The binder covers an acid-rich surface of a DUF3052 domain-containing protein from Actinomycetota, made up mainly of one helical face and the loops beside it. All structures and binding effects described here are computed rather than measured, and may be mistaken.

The target sequence is: MTTRTGGVLGIKPDAVVQILGDDEGLDEDLLTAVAEAAGQPSVDDGYDDVVDVVLLWWREEDGDLVDGLLDATTLLAERGEIWVLTPKPGREGHVEPEDISEAGPTSGLRVTGTISAAEDWNATRFVGRG

The starting design, a 70-residue minibinder, is: SFFFSNESEEEILEIALRIVEEVLREFPGKSIREKKNIFRWLLFRFFGAPIYVRYRKEFDRLFDEYMRNQ

Backbone model:
């Protein structure tokens, strides 16, 4: 019960959440839950100030995940985090778990875990190494 | 919010247009980017998260077109 404070991805009230990879087919219920947890709308790729959390929606056809992660760190607060949303196995655009876990160290980030964030999507958490 | 669940897209965008006009009137000293973020925040508060998220791209397009025609 209380473990759900701040939303399904641990989003806290007043968090500035940036959405990257905002394309057709994003999970609207998850986006809604994130905005509700933050108490404000998420920001897009045109935002120009510090963000607390990046939601990076990534599909196999989007290219090298390391590049996506480096872009995601651009506005990220020092103790901020990135959640990479990837389609689950069997879904179009599925990204192999090995590619996801290998991208962290290559981009200077540490992977802390993966959860099922929505019916079609896994979310993998990346943080700064310090 | 739930009281807007039956409104057509046309009605939702007409309300959003009035909110653009309010932002321009109430925040004349803000940059265009700041006004757009205020607009988004007001839409979120007025419609609630589910409707805001569903129409977020249409709202942005409406704001951008309005500003282009100023």
């Amino acid at each position: 019960m209380t473990t759900r404070t701040g939303g399904v991805l641990g989003i806290k009230p007043d968090a500035v959440v940036q959405i990257l990879g905002d394309d057709e087919g994003l999970d609207e219920d998850l986006l809604t839950a994130v905005a509700e947890a933050a108490g404000q709308p998420s920001v897009d790729d045109g935002y120009d100030d510090v963000v607390d959390v990046v939601l990076l929606w990534w599909r196999e056809e989007d290219g090298d995940l390391v590049d996506g992660l480096l872009d995601a760190t651009t506005l990220l607060a020092e103790r901020g985090e990135i959640w990479v949303l990837t389609p689950k196995p069997g879904r179009e655009g599925h990204v192999e778990p090995e590619d996801i876990s290998e991208a962290g160290p290559t981009s200077g980030l540490r992977v802390t875990g993966t959860i099922s964030a929505a019916e079609d999507w896994n979310a993998t958490r990346f943080v700064g190494r310090g | 919010s739930f009281f807007f669940s039956n409104e057509s897209e046309e009605e939702i965008l007409e309300i959003a247009l009035r909110i653009v006009e309010e932002v321009l009137r109430e925040f004349p000293g803000k940059s265009i980017r700041e006004k757009k973020n205020i607009f988004r925040w007001l839409l979120f508060r007025f419609f609630g998260a589910p409707i805001y998220v569903r129409y977020r791209k249409e709202f942005d397009r409406l704001f951008d077109e309005y500003m282009r025609n100023q």

The target's helix presents E28, L31, T32, A35 and E36. One flanking loop carries D22 and D23, and the other runs from G39 to D48. The binder meets this surface with its second and third helices. Each step alters the reference, the best design so far, and is judged against it.

## Step 1: N37D and A49S

The N37D/A49S variant shows much poorer predicted binding. Binder position 37, in helix 2, only grazes target Y47 with either side chain. In helix 3, serine keeps alanine's contact with target E36 and adds a hydrogen bond to the T32 backbone. That bond evidently does not compensate for the cost, which could come from either substitution.

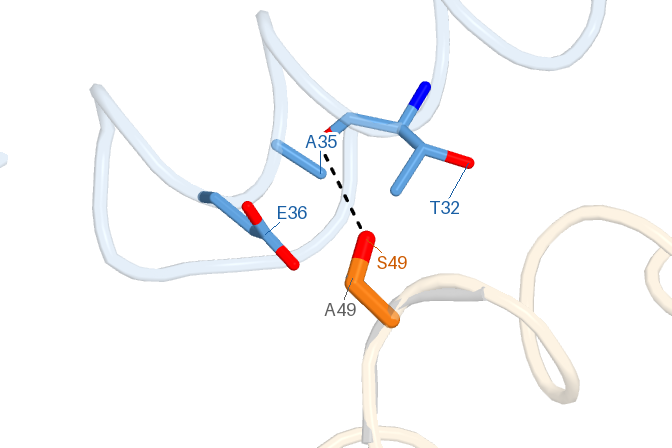
A49S beside target T32, A35 and E36, with the old side chain gray, the new one orange and target residues blue. Dashes in these pictures mark polar contacts in a single prediction; the text follows the consensus of the predictions, so the two can differ.

## Step 2: P50L

The P50L change is predicted to hurt binding severely. The binder's proline, in helix 3, rests against target T32, whereas the leucine variant has no reliable docking position. Proline's compact ring may fit this spot, or shape the helix, in a way leucine cannot.

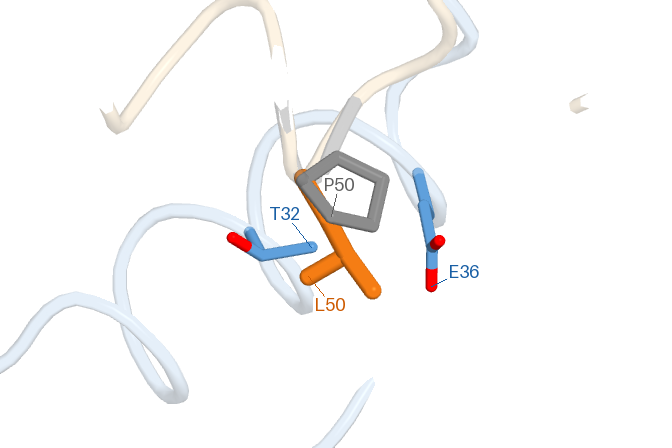
P50L overlaid on the reference pose, near target T32 and E36.

## Step 3: V53N

Modelled binding after V53N moves sharply downward. Valine in binder helix 3 packs against target L31 and T32, and with asparagine no convincing complex emerges. A polar amide is probably a poor partner for this nonpolar patch.

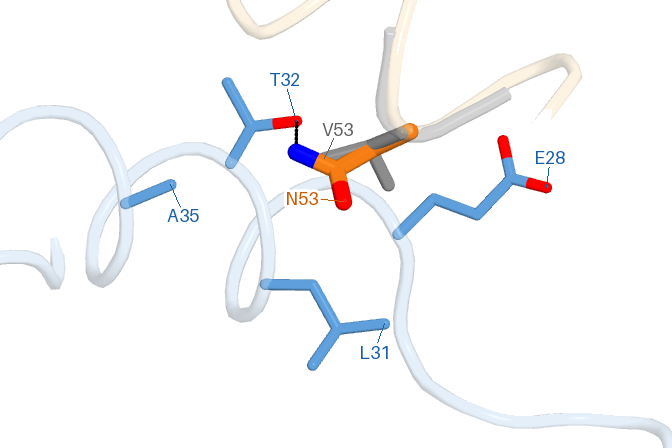
V53N with target E28, L31, T32 and A35.

## Step 4: A49Q

With A49Q, the complex is predicted to form far less readily. The binder's alanine lies against target E36, and the glutamine variant cannot be placed with confidence. The longer side chain likely crowds the target helix.

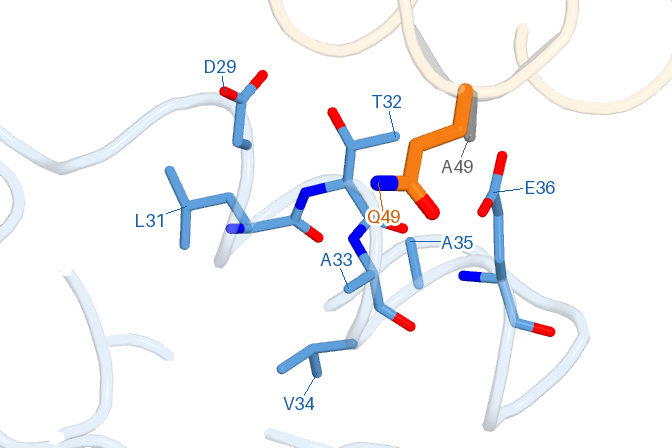
A49Q overlaid on the reference pose, beside target T32, A35 and E36.

## Step 5: R54E

In silico, the R54E variant's affinity declines. Both side chains, on binder helix 3, only brush target E28. Even so, a new negative charge near that glutamate could repel it, since electrostatic forces act beyond direct contact.

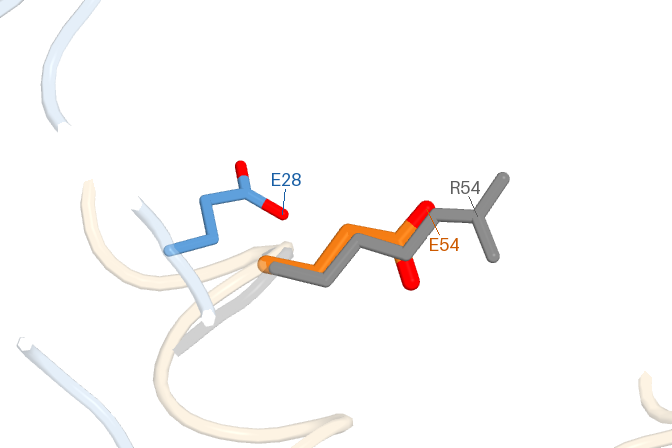
R54E near target E28.

## Step 6: Y52H

The Y52H variant shows poorer predicted binding. Both rings pack on target P41 from binder helix 3, so no contact is lost outright. Aromatic rings stack well against proline, and the smaller, more polar histidine may do so less effectively.

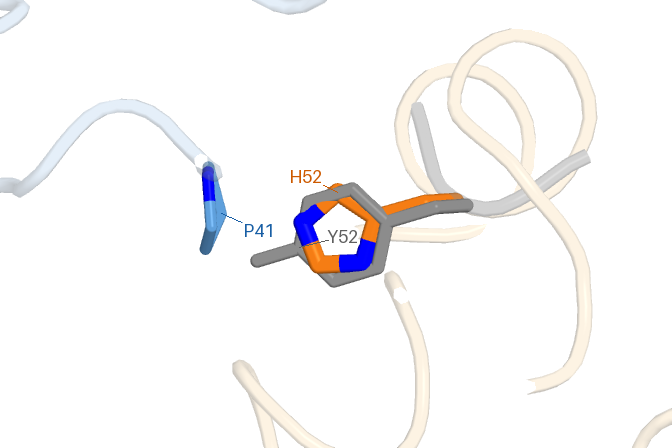
Y52H beside target P41.

## Step 7: R33Q

The R33Q change is predicted to help binding. Arginine in binder helix 2 packs against target D48, forms a salt bridge with it and hydrogen-bonds to the G46 backbone. Glutamine merely skims G46, so the contacts do not explain the gain. This variant becomes the reference.

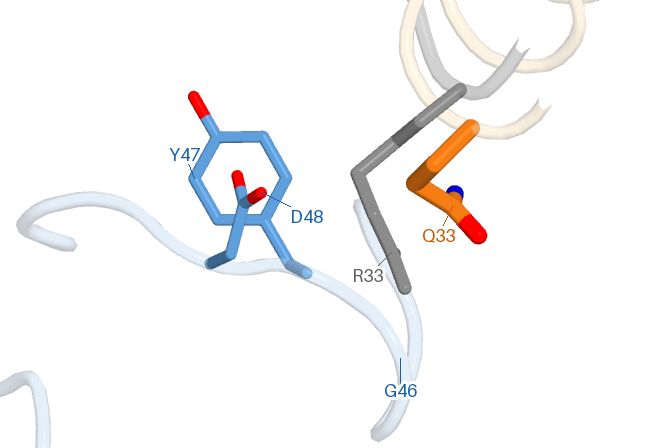
R33Q with target G46, Y47 and D48.

## Step 8: F2N

Modelled binding after F2N moves neither up nor down appreciably. Neither residue in this binder loop makes lasting contact with the target. Elsewhere, binder K57 gains a hydrogen bond to the target D23 backbone, without evident benefit. F2 stays.

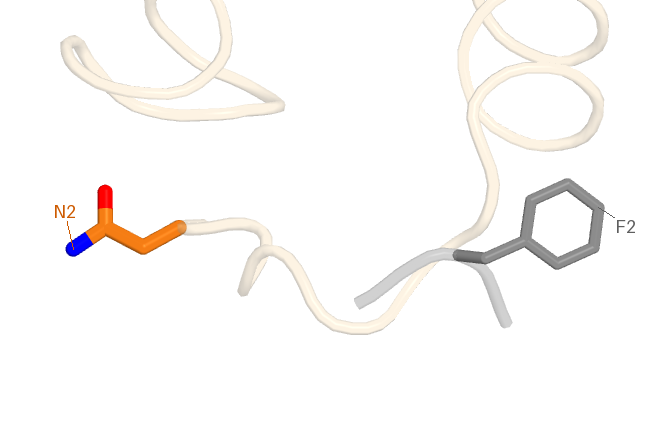
F2N, with the earlier binder overlaid on the new pose and no target residue close enough to draw.

## Step 9: K57R

With K57R, the complex is expected to form about as readily. Lysine in binder helix 3 makes a salt bridge and a backbone hydrogen bond with target D22. Arginine keeps the hydrogen bond but trades the bridge for packing on D23. The exchange appears even, and K57 is retained.

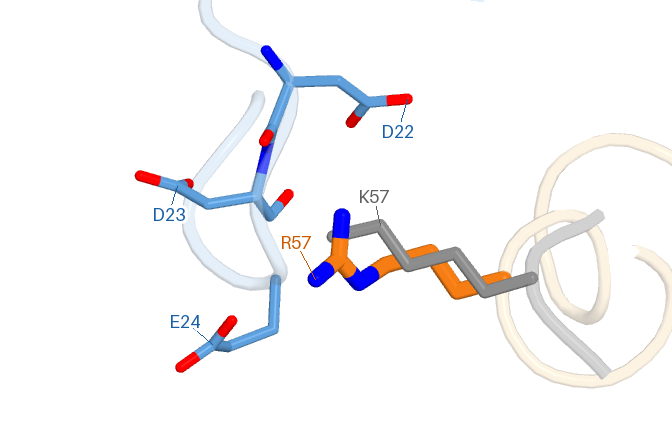
K57R with target D22, D23 and E24.

## Step 10: A49L

In silico, the A49L variant's affinity falls far below the reference. Where the binder's alanine nestles against target E36, leucine yields no dependable complex. Polar glutamine and nonpolar leucine fare alike here, which points to size as the problem.

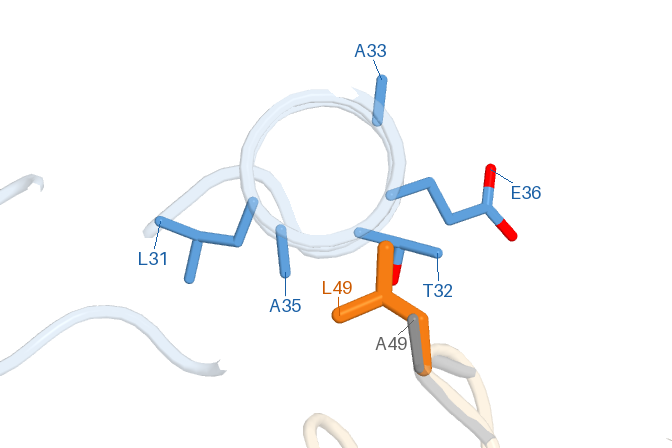
A49L overlaid on the reference pose, beside target T32, A35 and E36.

## Step 11: N37P and A49V

The N37P/A49V variant shows much poorer predicted binding. The binder's light touch on target Y47 and its packing on E36 give way to an uncertain pose. Proline could distort helix 2 and valine could crowd the target helix, but this step cannot separate the effects.

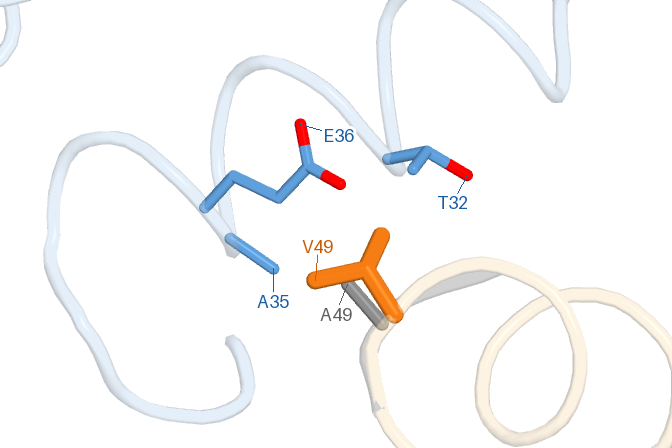
A49V overlaid on the reference pose, near target T32, A35 and E36.

## Step 12: R54K

The R54K change is predicted to be roughly neutral for binding. Like the binder's arginine, lysine is positive and only just reaches target E28, consistent with the similar outcome. R54 remains.

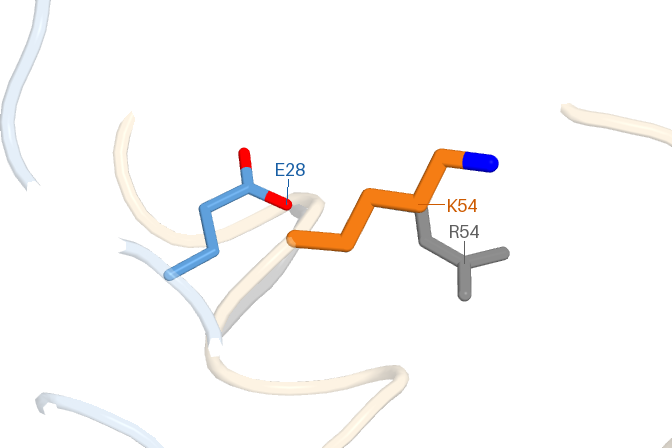
R54K near target E28.

## Step 13: N37D and A49V

Modelled binding after N37D with A49V moves downward. Binder position 37 still grazes target Y47, while valine packs on T32 as well as E36. Valine can therefore be accommodated, suggesting that proline adds to the larger loss in step 11. The decline here may reflect valine's bulk, the added acid, or both.

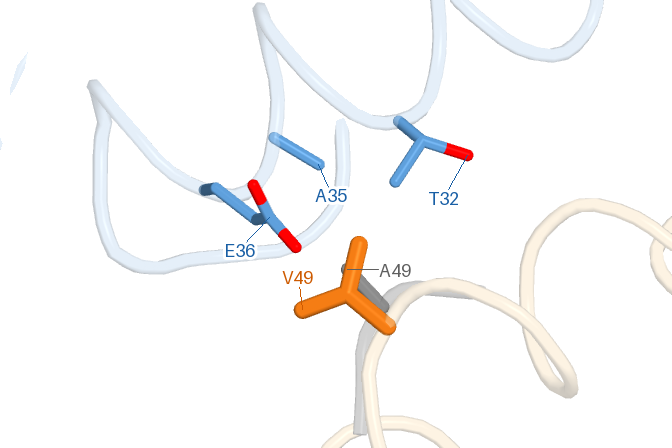
A49V with target T32, A35 and E36.

## Step 14: R40N and R54W

With R40N and R54W, the complex is predicted to form about as readily. In binder helix 2, asparagine gives up arginine's salt bridge to target D44 and lightly touches P41. Tryptophan remains at the fringe of target E28.

Elsewhere, binder Q33 gains packing on target D48, and binder R56 a salt bridge to E28. Binder W41 and V53 lose their packing on target P41 and E28 respectively, and binder K57 loses its hydrogen bond to the D22 backbone. These shifts may cancel, and the reference stands.

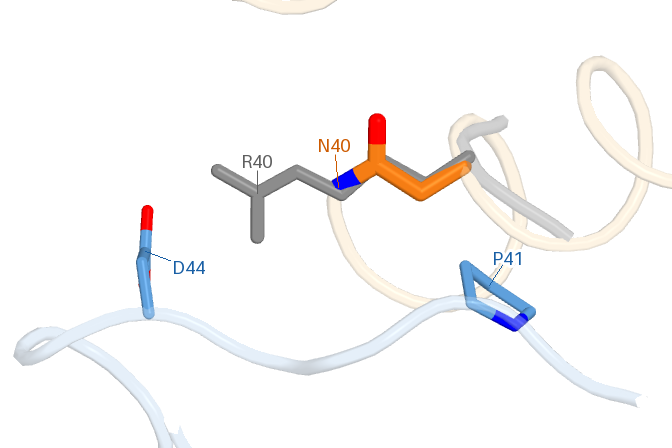
R40N with target P41 and D44.

## Step 15: E34K and R40Q

In silico, the affinity of the E34K/R40Q variant improves over the reference. Binder position 34, in helix 2, makes no steady contact before or after. Glutamine at 40 replaces the salt bridge to target D44 with glancing contacts on P41 and D44. Binder W41 again loses its packing on P41, and K57 its hydrogen bond to the D22 backbone.

These losses do not account for a gain. Lysine in place of glutamate may suit the acidic target at a distance, but neither substitution is tested alone. Both are carried forward.

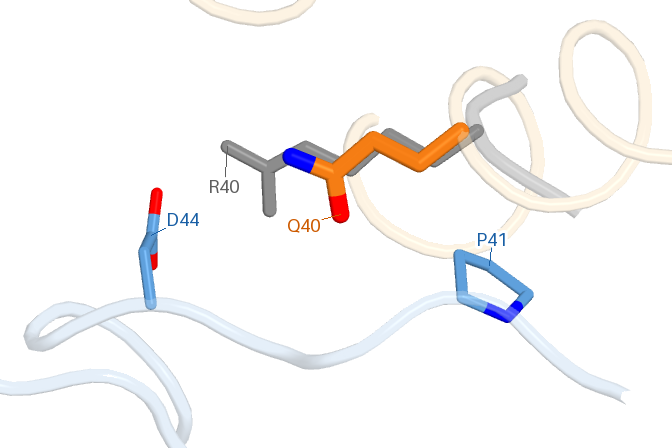
R40Q with target P41 and D44.

## Step 16: E7A and W41H

The E7A/W41H variant shows essentially unchanged predicted binding. Binder position 7 lies in a loop and stays clear of the target. In helix 2, tryptophan only brushes target Q40 and P41, whereas histidine hydrogen-bonds to Q40 and packs on P41. The closer contact brings no net gain in this pairing, and neither substitution is kept.

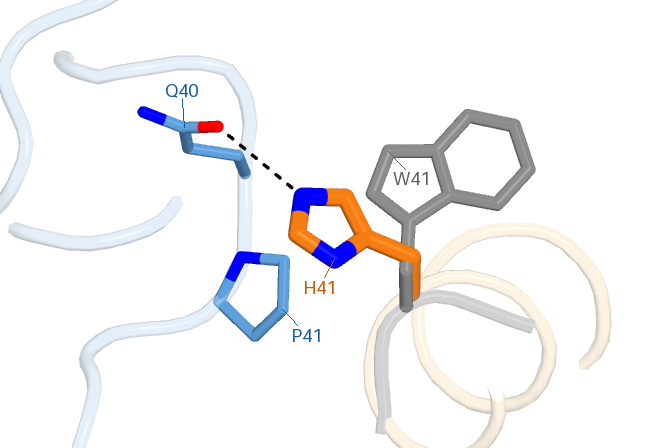
W41H with target Q40 and P41.

## Step 17: V53I and R56Q

Together, V53I and R56Q are predicted to hurt binding greatly. In the reference's helix 3, V53 packs on target E28, L31 and T32, and R56 forms a salt bridge with D22. The variant has no trustworthy pose. Isoleucine may overfill the site, glutamine cannot form the salt bridge, and either could be responsible.

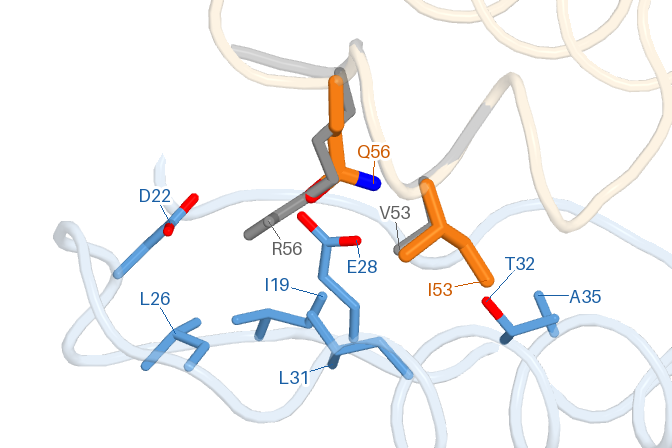
V53I and R56Q overlaid on the reference pose, near target D22, E28, L31 and T32.

## What the target favors

The best design comes from step 15 and carries R33Q, E34K and R40Q. It is predicted to bind far better than the starting design, with a confidently modelled interface.

Its sequence is: SFFFSNESEEEILEIALRIVEEVLREFPGKSIQKKKNIFQWLLFRFFGAPIYVRYRKEFDRLFDEYMRNQ

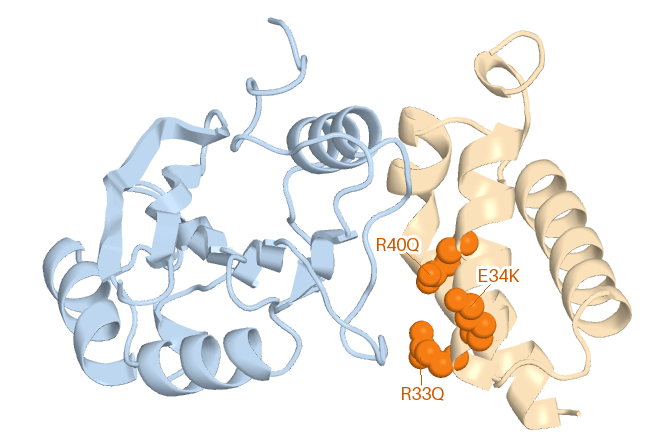
The final complex, with the target pale blue, the binder pale orange and side chains that differ from the start as orange spheres.

The predictions favor compact side chains against the target helix: binder A49 on E36, P50 on T32, and V53 on E28, L31 and T32. Every variant altering these positions fares worse, so added bulk there, or polarity at 53, is best avoided. Target P41 appears to suit large aromatic partners. Binder Y52 is preferred over histidine, and the untested F44 spans A35, G39, Q40 and P41.

Around this core, binder R56 and K57 pair with target D22, and binder K36 with D44. Position 57 also accepts arginine. Yet salt bridges are not always rewarded: the predictions prefer glutamine at binder position 33, against target G46 and Y47, and at 40 when accompanied by K34. They disfavor an acid at binder position 54. At binder position 37, which packs on target Y47, they support keeping asparagine, although aspartate and proline are tested only alongside other substitutions.